The starting design was a 121-residue nanobody (VHH) modelled against a type 1 periplasmic binding fold superfamily protein from Bacteroidota, possibly just one domain of it. Every structure and outcome described here was computed, and none has been checked by experiment.

Target sequence: MRIPKMKVSMNNLMRSMLMLAAVFFFSQCDTEDPEPENEEELITTVTLTFSPAGDGEDVLFRVYDEDGDGPIEPVYTNGILEANTTYTVAVEVLNEEEGEDITEEILEEDEEHQFFFRTSNGLNLEFAYNDTDGDGNPIGLSTVFVTGEASEGTLTVTLRHEPNKEAEGVKSGDIANAGGETDVEAVFDVVIQ

Starting nanobody: QVQLVETGGGLVQPGGSLRLSCTASGFTFLLYAMNWVRQAPGKGLEWLSGITGLDDDTYYADSVKGRFTISRDNAKNTLYLQMNSLQPDDTAVYFCARDAGVGGVGDMDYWGQGTQVTVSS

Residues are numbered sequentially along each chain, without an antibody numbering scheme. The nanobody set CDR1 against the target's strands, where its T28 hydrogen-bonded to target E126 and its L31 lay across E126, F127, A128, V144 and V146. From CDR2, L54 touched target V144. In CDR3, V102 paired its backbone with that of target Y129, while A100, D107 and D109 met the helical target residues K171 and S172. Framework residues V37, L45, W47 and W111 rested against hydrophobic side chains near the target's N-terminus. Each variant was compared with its parent, the best design up to that point.

The first replacement, D107E, lengthened a CDR3 aspartate that leaned on target K171. Predicted affinity was essentially unchanged, and the starting design remained the parent. The glutamate still touched K171, although the pose shifted and binder W47 lost target M10. Keeping the charge and adding a methylene apparently offered nothing new.

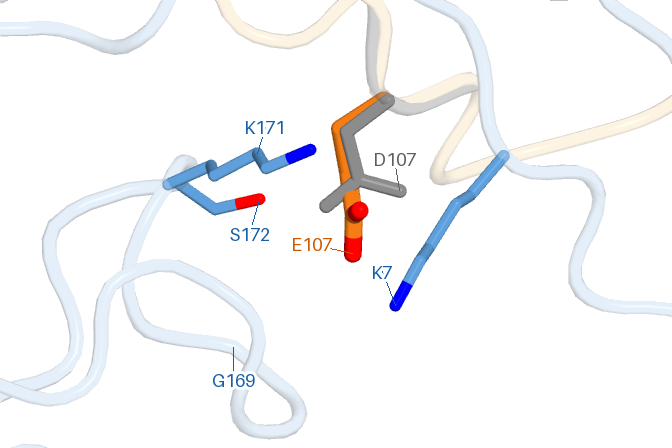
D107E near target K7, G169, K171 and S172, with the old binder laid onto the new pose, the old side chain in gray, the new one in orange and target residues in blue. Only one of the repeated predictions is pictured each time, with dashes for its possible hydrogen bonds; the description keeps to bonds found in a majority of the models.

One variant combined T28K in CDR1 with G103Y in CDR3. T28 had bonded to target E126 and touched V146, whereas G103 had no consistent partner. Predicted affinity was lower, and the pair was dropped. The variant could not be placed reliably on the target, so there were no new contacts to interpret, and neither replacement could be blamed alone.

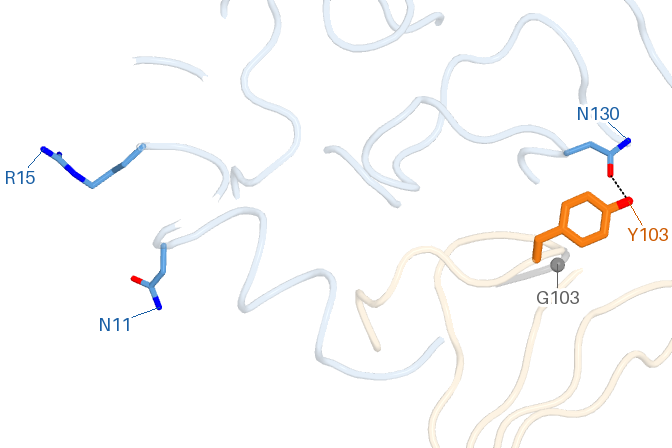
G103Y with target N11, R15 and N130.

Y32F removed the hydroxyl from a CDR1 tyrosine that only grazed target F127. This gave a much higher predicted affinity, and the variant became the parent. In a shifted pose, the phenyl ring settled on target A128. Binder T28 gained a backbone hydrogen bond to target E126 and binder D107 a hydrogen bond to S172, while W47 lost target M10. A plain aromatic ring probably suited the small nonpolar surface of A128 because it brought no hydroxyl needing water or a bonding partner.

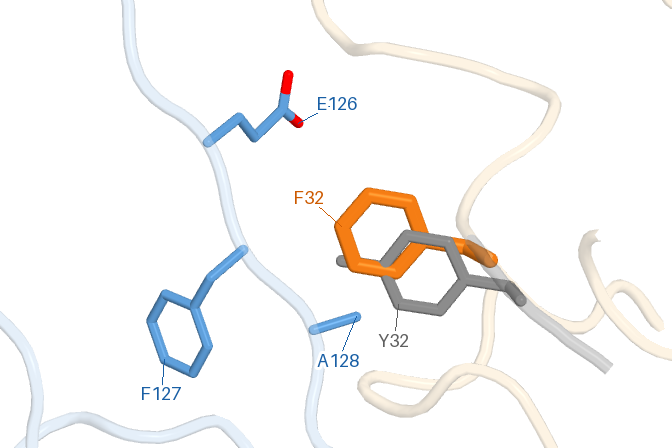
Y32F beside target E126, F127 and A128.

F32Q exchanged that ring, which rested on target A128, for a flexible amide. Predicted affinity fell sharply, so F32 stayed. No dependable pose emerged, but glutamine plausibly lacked the flat, nonpolar face that this patch favored.

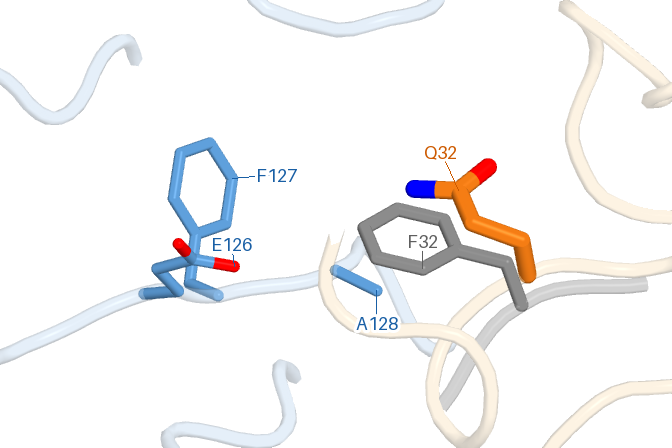
F32Q with target E126, F127 and A128.

In CDR2, D55E extended an aspartate that hydrogen-bonded to target S9 in the parent. The variant had lower predicted affinity and was set aside. E55 found no lasting contact, the pose moved, and binder D107 lost its bond to target S172. Since the charge was the same, the reach and geometry of the shorter side chain seem to have mattered.

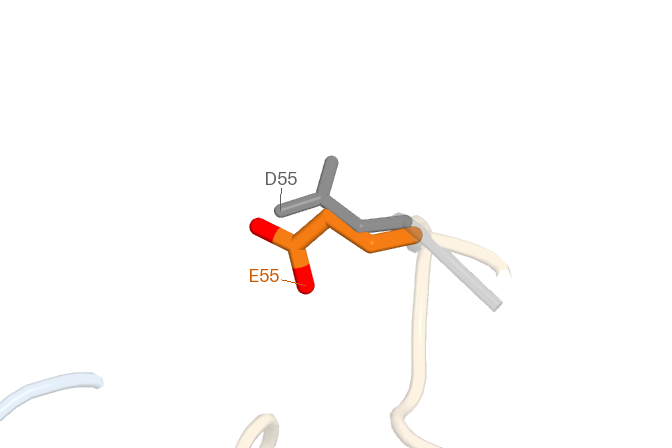
D55E with the old binder laid onto the new pose and no target residue near enough to be drawn.

G103N gave a side chain to a CDR3 glycine that brushed target M6 and K7. Predicted affinity stayed about level, and the parent was retained. The asparagine did form a hydrogen bond to target N130. An added bond need not bring a net gain, and here it may only have repaid the cost of taking both groups away from water.

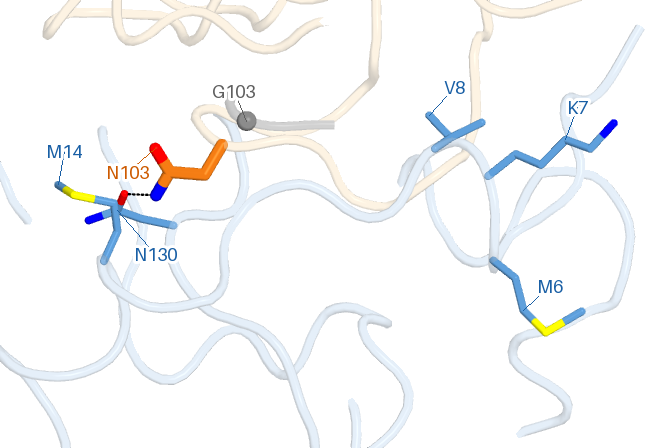
G103N among target M6, K7, V8, M14 and N130.

D55P put proline in place of the CDR2 aspartate bonded to target S9. The result was a far lower predicted affinity, and D55 was kept. Proline had no stable target partner. As the pose shifted, binder L30 reached target V146, but T28 lost its backbone bond to target E126, F32 left A128 and A100 left S172. Both replacements at position 55 gave up the S9 bond, and proline may also have bent CDR2 enough to unseat the other loops.

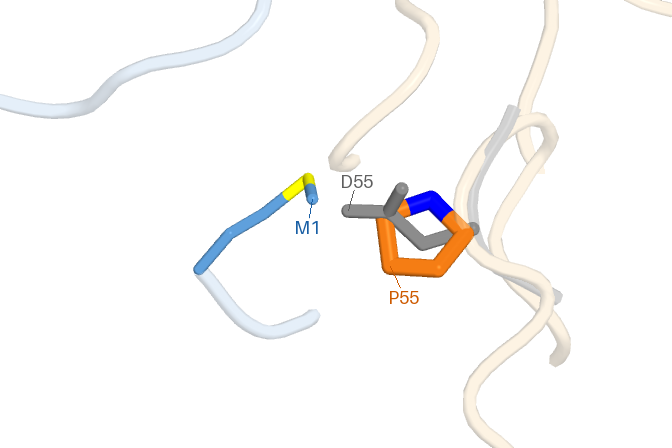
D55P and target M1, with the old binder laid onto the new pose.

F32Y and V102A were made together. Binder F32 had rested on target A128, while V102 had touched A128, N130 and V144 and paired its backbone with Y129. Predicted affinity dropped, and neither was carried forward. Y32 held no steady contact, and A102 kept only the Y129 bond and V144. Binder G103 gained a backbone bond to target N130, but T28 lost target V146 and its backbone bond to E126, and A100 lost target S172. Both replacements withdrew packing from A128, a likely cost, though this variant could not separate their shares.

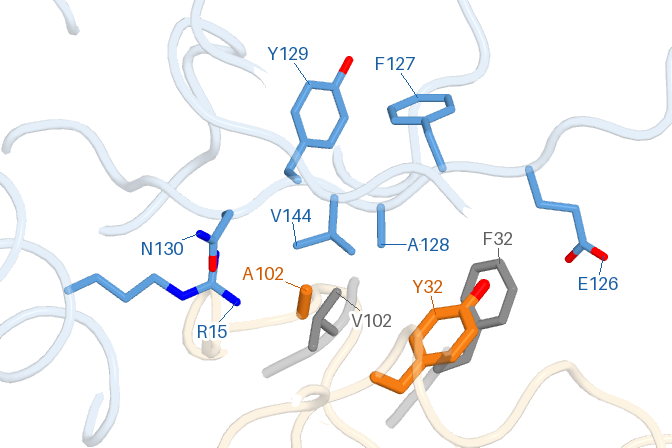
V102A and F32Y with target R15, E126, F127, A128, Y129, N130 and V144.

D107I placed a branched hydrocarbon where the binder's aspartate touched target K171 and hydrogen-bonded to S172. Predicted affinity came out lower, leaving the parent in place. Isoleucine still lay against K171, but its side chain could not hydrogen-bond, and binder T28 lost target V146. This polar part of the target probably preferred a polar neighbor.

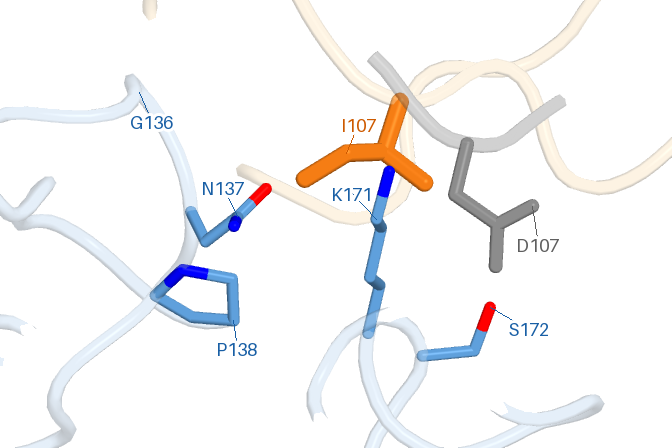
D107I near target G136, N137, P138, K171 and S172.

A100P changed a CDR3 alanine that sat against target S172. Predicted affinity rose, and the new parent carried both Y32F and A100P. The proline touched target K171 as well as S172, in an adjusted pose that cost binder D107 its bond to S172. The broader packing, perhaps helped by a stiffer loop, appears to have outweighed that loss. The contrast with D55P suggests how much the effect of proline depends on the backbone it enters.

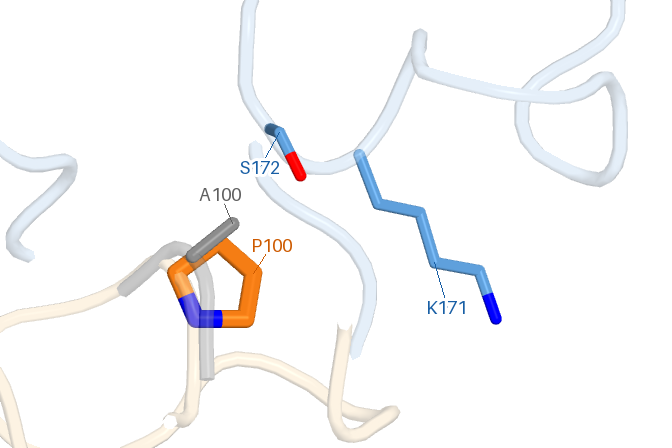
A100P against target K171 and S172.

V102A, now made alone, trimmed the binder valine that contacted target A128, N130 and V144 beside its backbone bond to Y129. The variant was lower in predicted affinity and was not kept. Alanine preserved the Y129 bond and the V144 contact but no longer reached A128 or N130. The pose also moved, and binder T28 lost its backbone bond to target E126. Backbone pairing apparently needed the support of a side chain large enough to fill the adjoining space.

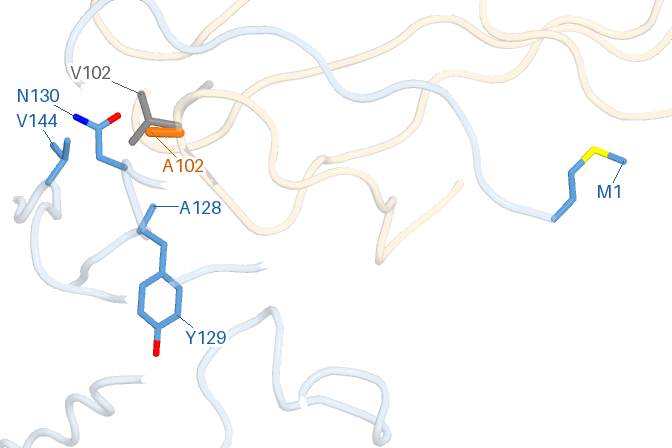
V102A with target M1, A128, Y129, N130 and V144.

L31E introduced a carboxylate at the CDR1 leucine that spanned target E126, F127, A128, V144 and V146. Predicted affinity was much lower, so the leucine remained. The variant had no trustworthy pose. A reasonable inference is that a negative charge was poorly tolerated on a largely hydrophobic patch, especially next to the target's own acidic E126.

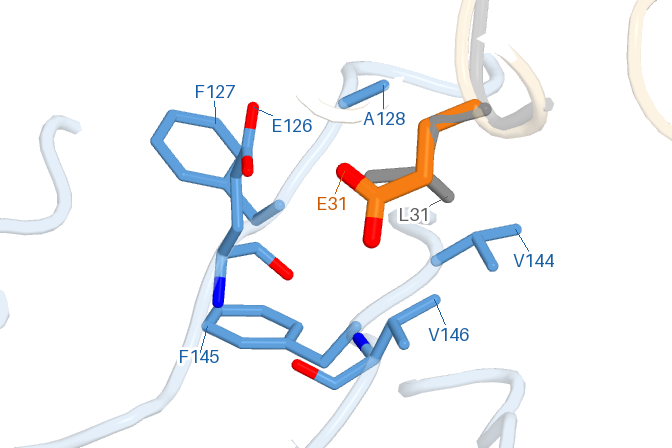
L31E laid onto the parent's pose, with target E126, F127, A128, V144, F145 and V146.

V102M offered a longer, unbranched side chain in place of the valine that met target A128, N130 and V144 and bonded to Y129. A large fall in predicted affinity followed, and valine was retained. Methionine touched N130 and V144 but lost both A128 and the backbone pairing. In the altered pose, binder T28 no longer bonded to target E126, and L54 came away from V144. Taken with V102A, this suggested a site with a narrow size preference, which alanine underfilled and methionine overfilled.

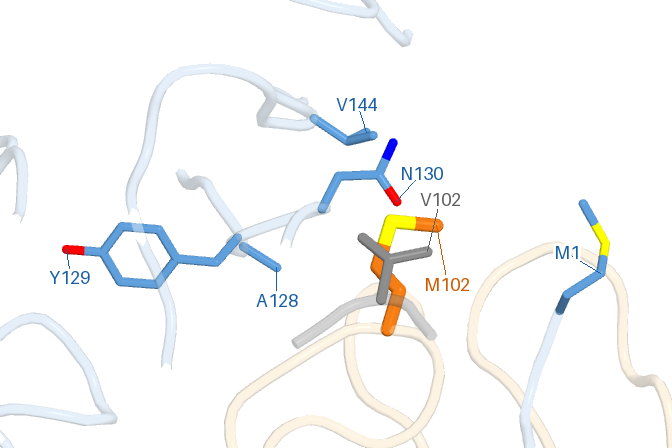
V102M with target M1, A128, Y129, N130 and V144.

G104N altered a CDR3 glycine that only skimmed target T132. Predicted affinity declined, and the parent stood. The asparagine made no more than glancing contact with target K5 and T132. Meanwhile the pose shifted, binder P100 lost target S172, and binder V105 lost T132 and P138. Glycine may have allowed a loop shape that held its neighbors against the target.

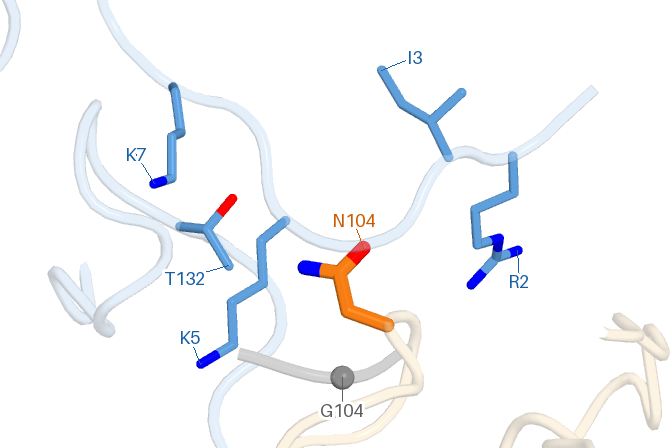
G104N near target R2, I3, K5, K7 and T132.

G103D added an acidic side chain at the adjacent glycine, which had no regular target contact in this parent. Predicted affinity was higher, and G103D joined Y32F and A100P. With a change of pose, the aspartate lay against target R2 and hydrogen-bonded to the backbone of I3. It probably helped by giving an idle position a hold on the target's N-terminus, where the arginine could favor a negative charge. The neutral G103N had made no difference, although it was tested in an earlier parent.

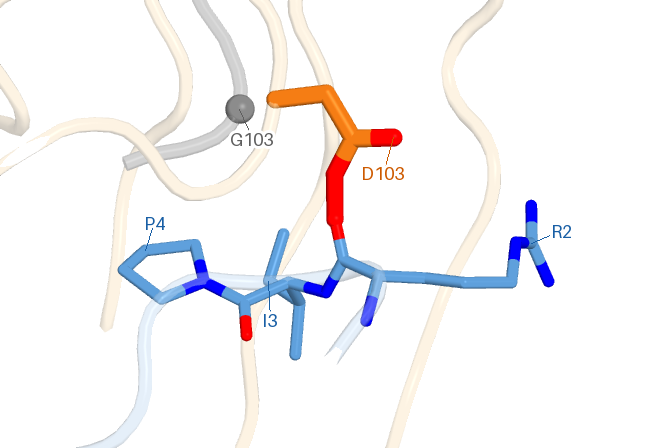
G103D beside target R2, I3 and P4.

F32I swapped the CDR1 ring on target A128 for a branched aliphatic group. Predicted affinity was far lower, and the variant was discarded. Its placement was too uncertain for contacts to explain the result. Together with F32Q, it implied that hydrophobicity alone was insufficient and that the position needed the shape of a ring.

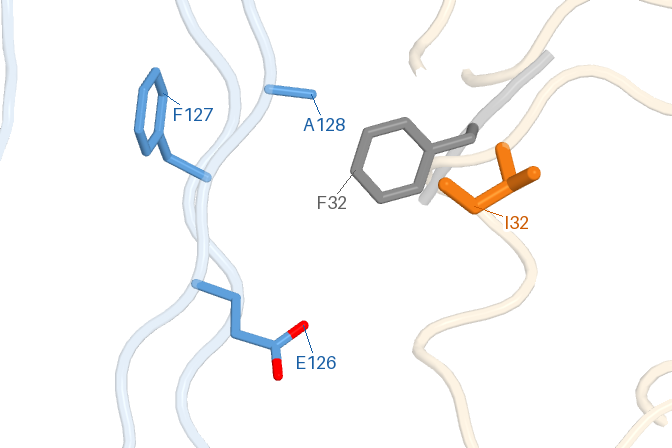
F32I with target E126, F127 and A128.

T28N and D107N brought amides into CDR1 and CDR3 at once. In the parent, T28 hydrogen-bonded to target E126, including through the backbone. D107 touched target K7 and formed a salt bridge with K171, but also sat near the like charge of E166. The pair raised predicted affinity, and both were carried forward.

N28 packed against target E126 and still bonded to it. In the shifted pose, N107 touched target R2 and G136 and hydrogen-bonded to N137 and to the backbones of D135 and G136, also pairing its own backbone with G136. Elsewhere, binder V102 gained target A128, D109 gained K171 and W111 gained I3, while binder Y59 lost target I3, P100 lost S172 and D103 lost its bond to I3. Relief of charge repulsion and the new bonds to the target loop offer a plausible explanation, but neither replacement was tested alone, so the credit belongs to the pair.

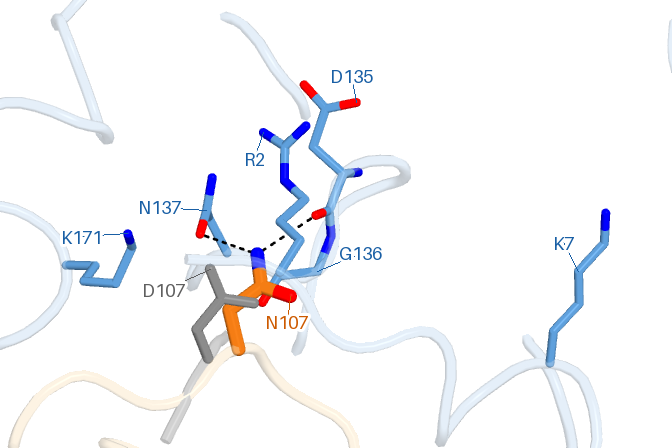
D107N among target R2, K7, D135, G136, N137 and K171.

F32Y, on its own, restored the hydroxyl to the binder ring resting on target A128. Predicted affinity went down, and phenylalanine was kept. The pose shifted, yet the tyrosine still touched A128 and even added a hydrogen bond to the backbone of target F127. The contacts alone did not explain the decline, though removing water from the hydroxyl may have cost more than the bond returned.

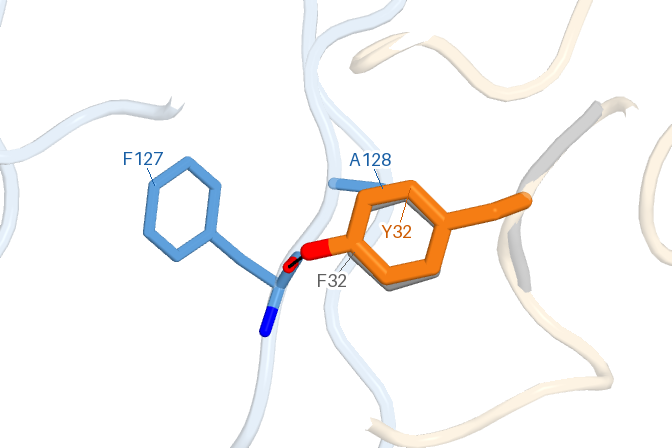
F32Y beside target F127 and A128.

The best design overall carried T28N, Y32F, A100P, G103D and D107N. Its predicted affinity was much higher than that of the starting design, and its interface was modelled with confidence.

Final nanobody: QVQLVETGGGLVQPGGSLRLSCTASGFNFLLFAMNWVRQAPGKGLEWLSGITGLDDDTYYADSVKGRFTISRDNAKNTLYLQMNSLQPDDTAVYFCARDPGVDGVGNMDYWGQGTQVTVSS

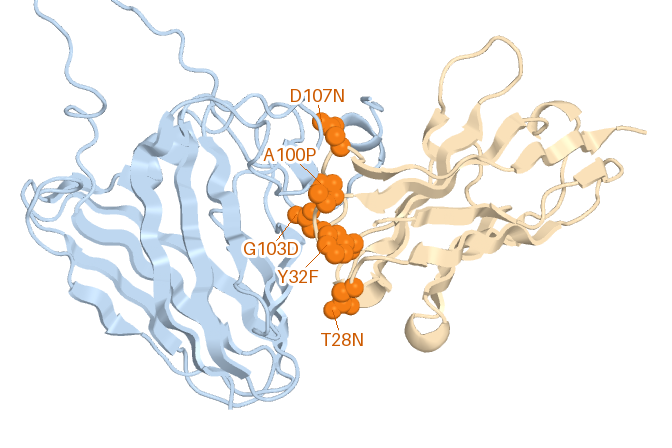
The whole final complex, with the target in pale blue, the binder in pale orange and the side chains that differ from the start as orange spheres.

Against this target, the predictions favored closely fitted nonpolar side chains on the strand surface around A128, V144 and V146. On the binder, that meant leucine at 31, phenylalanine at 32 and valine at 102, with L54 alongside and the backbones of P100 and V102 paired with target Y129. Around this core, they favored proline at 100 against target K171, aspartate at 103, and the combination of asparagines at 28 and 107, which bonded to target E126 and the loop from D135 to N137, respectively. Binder D109 and Y110 met the target helix at S172, and L45, W47, M108 and W111 gathered around target I3, although none of these was varied.

The predictions disfavored a negative charge at binder position 31, a hydroxyl or a nonaromatic side chain at 32, and either shrinking or lengthening the valine at 102. They also weighed against glutamate or proline at 55, asparagine in place of G104, isoleucine at 107, and T28K combined with G103Y. Preserving the fit of the core generally counted for more than adding an isolated hydrogen bond.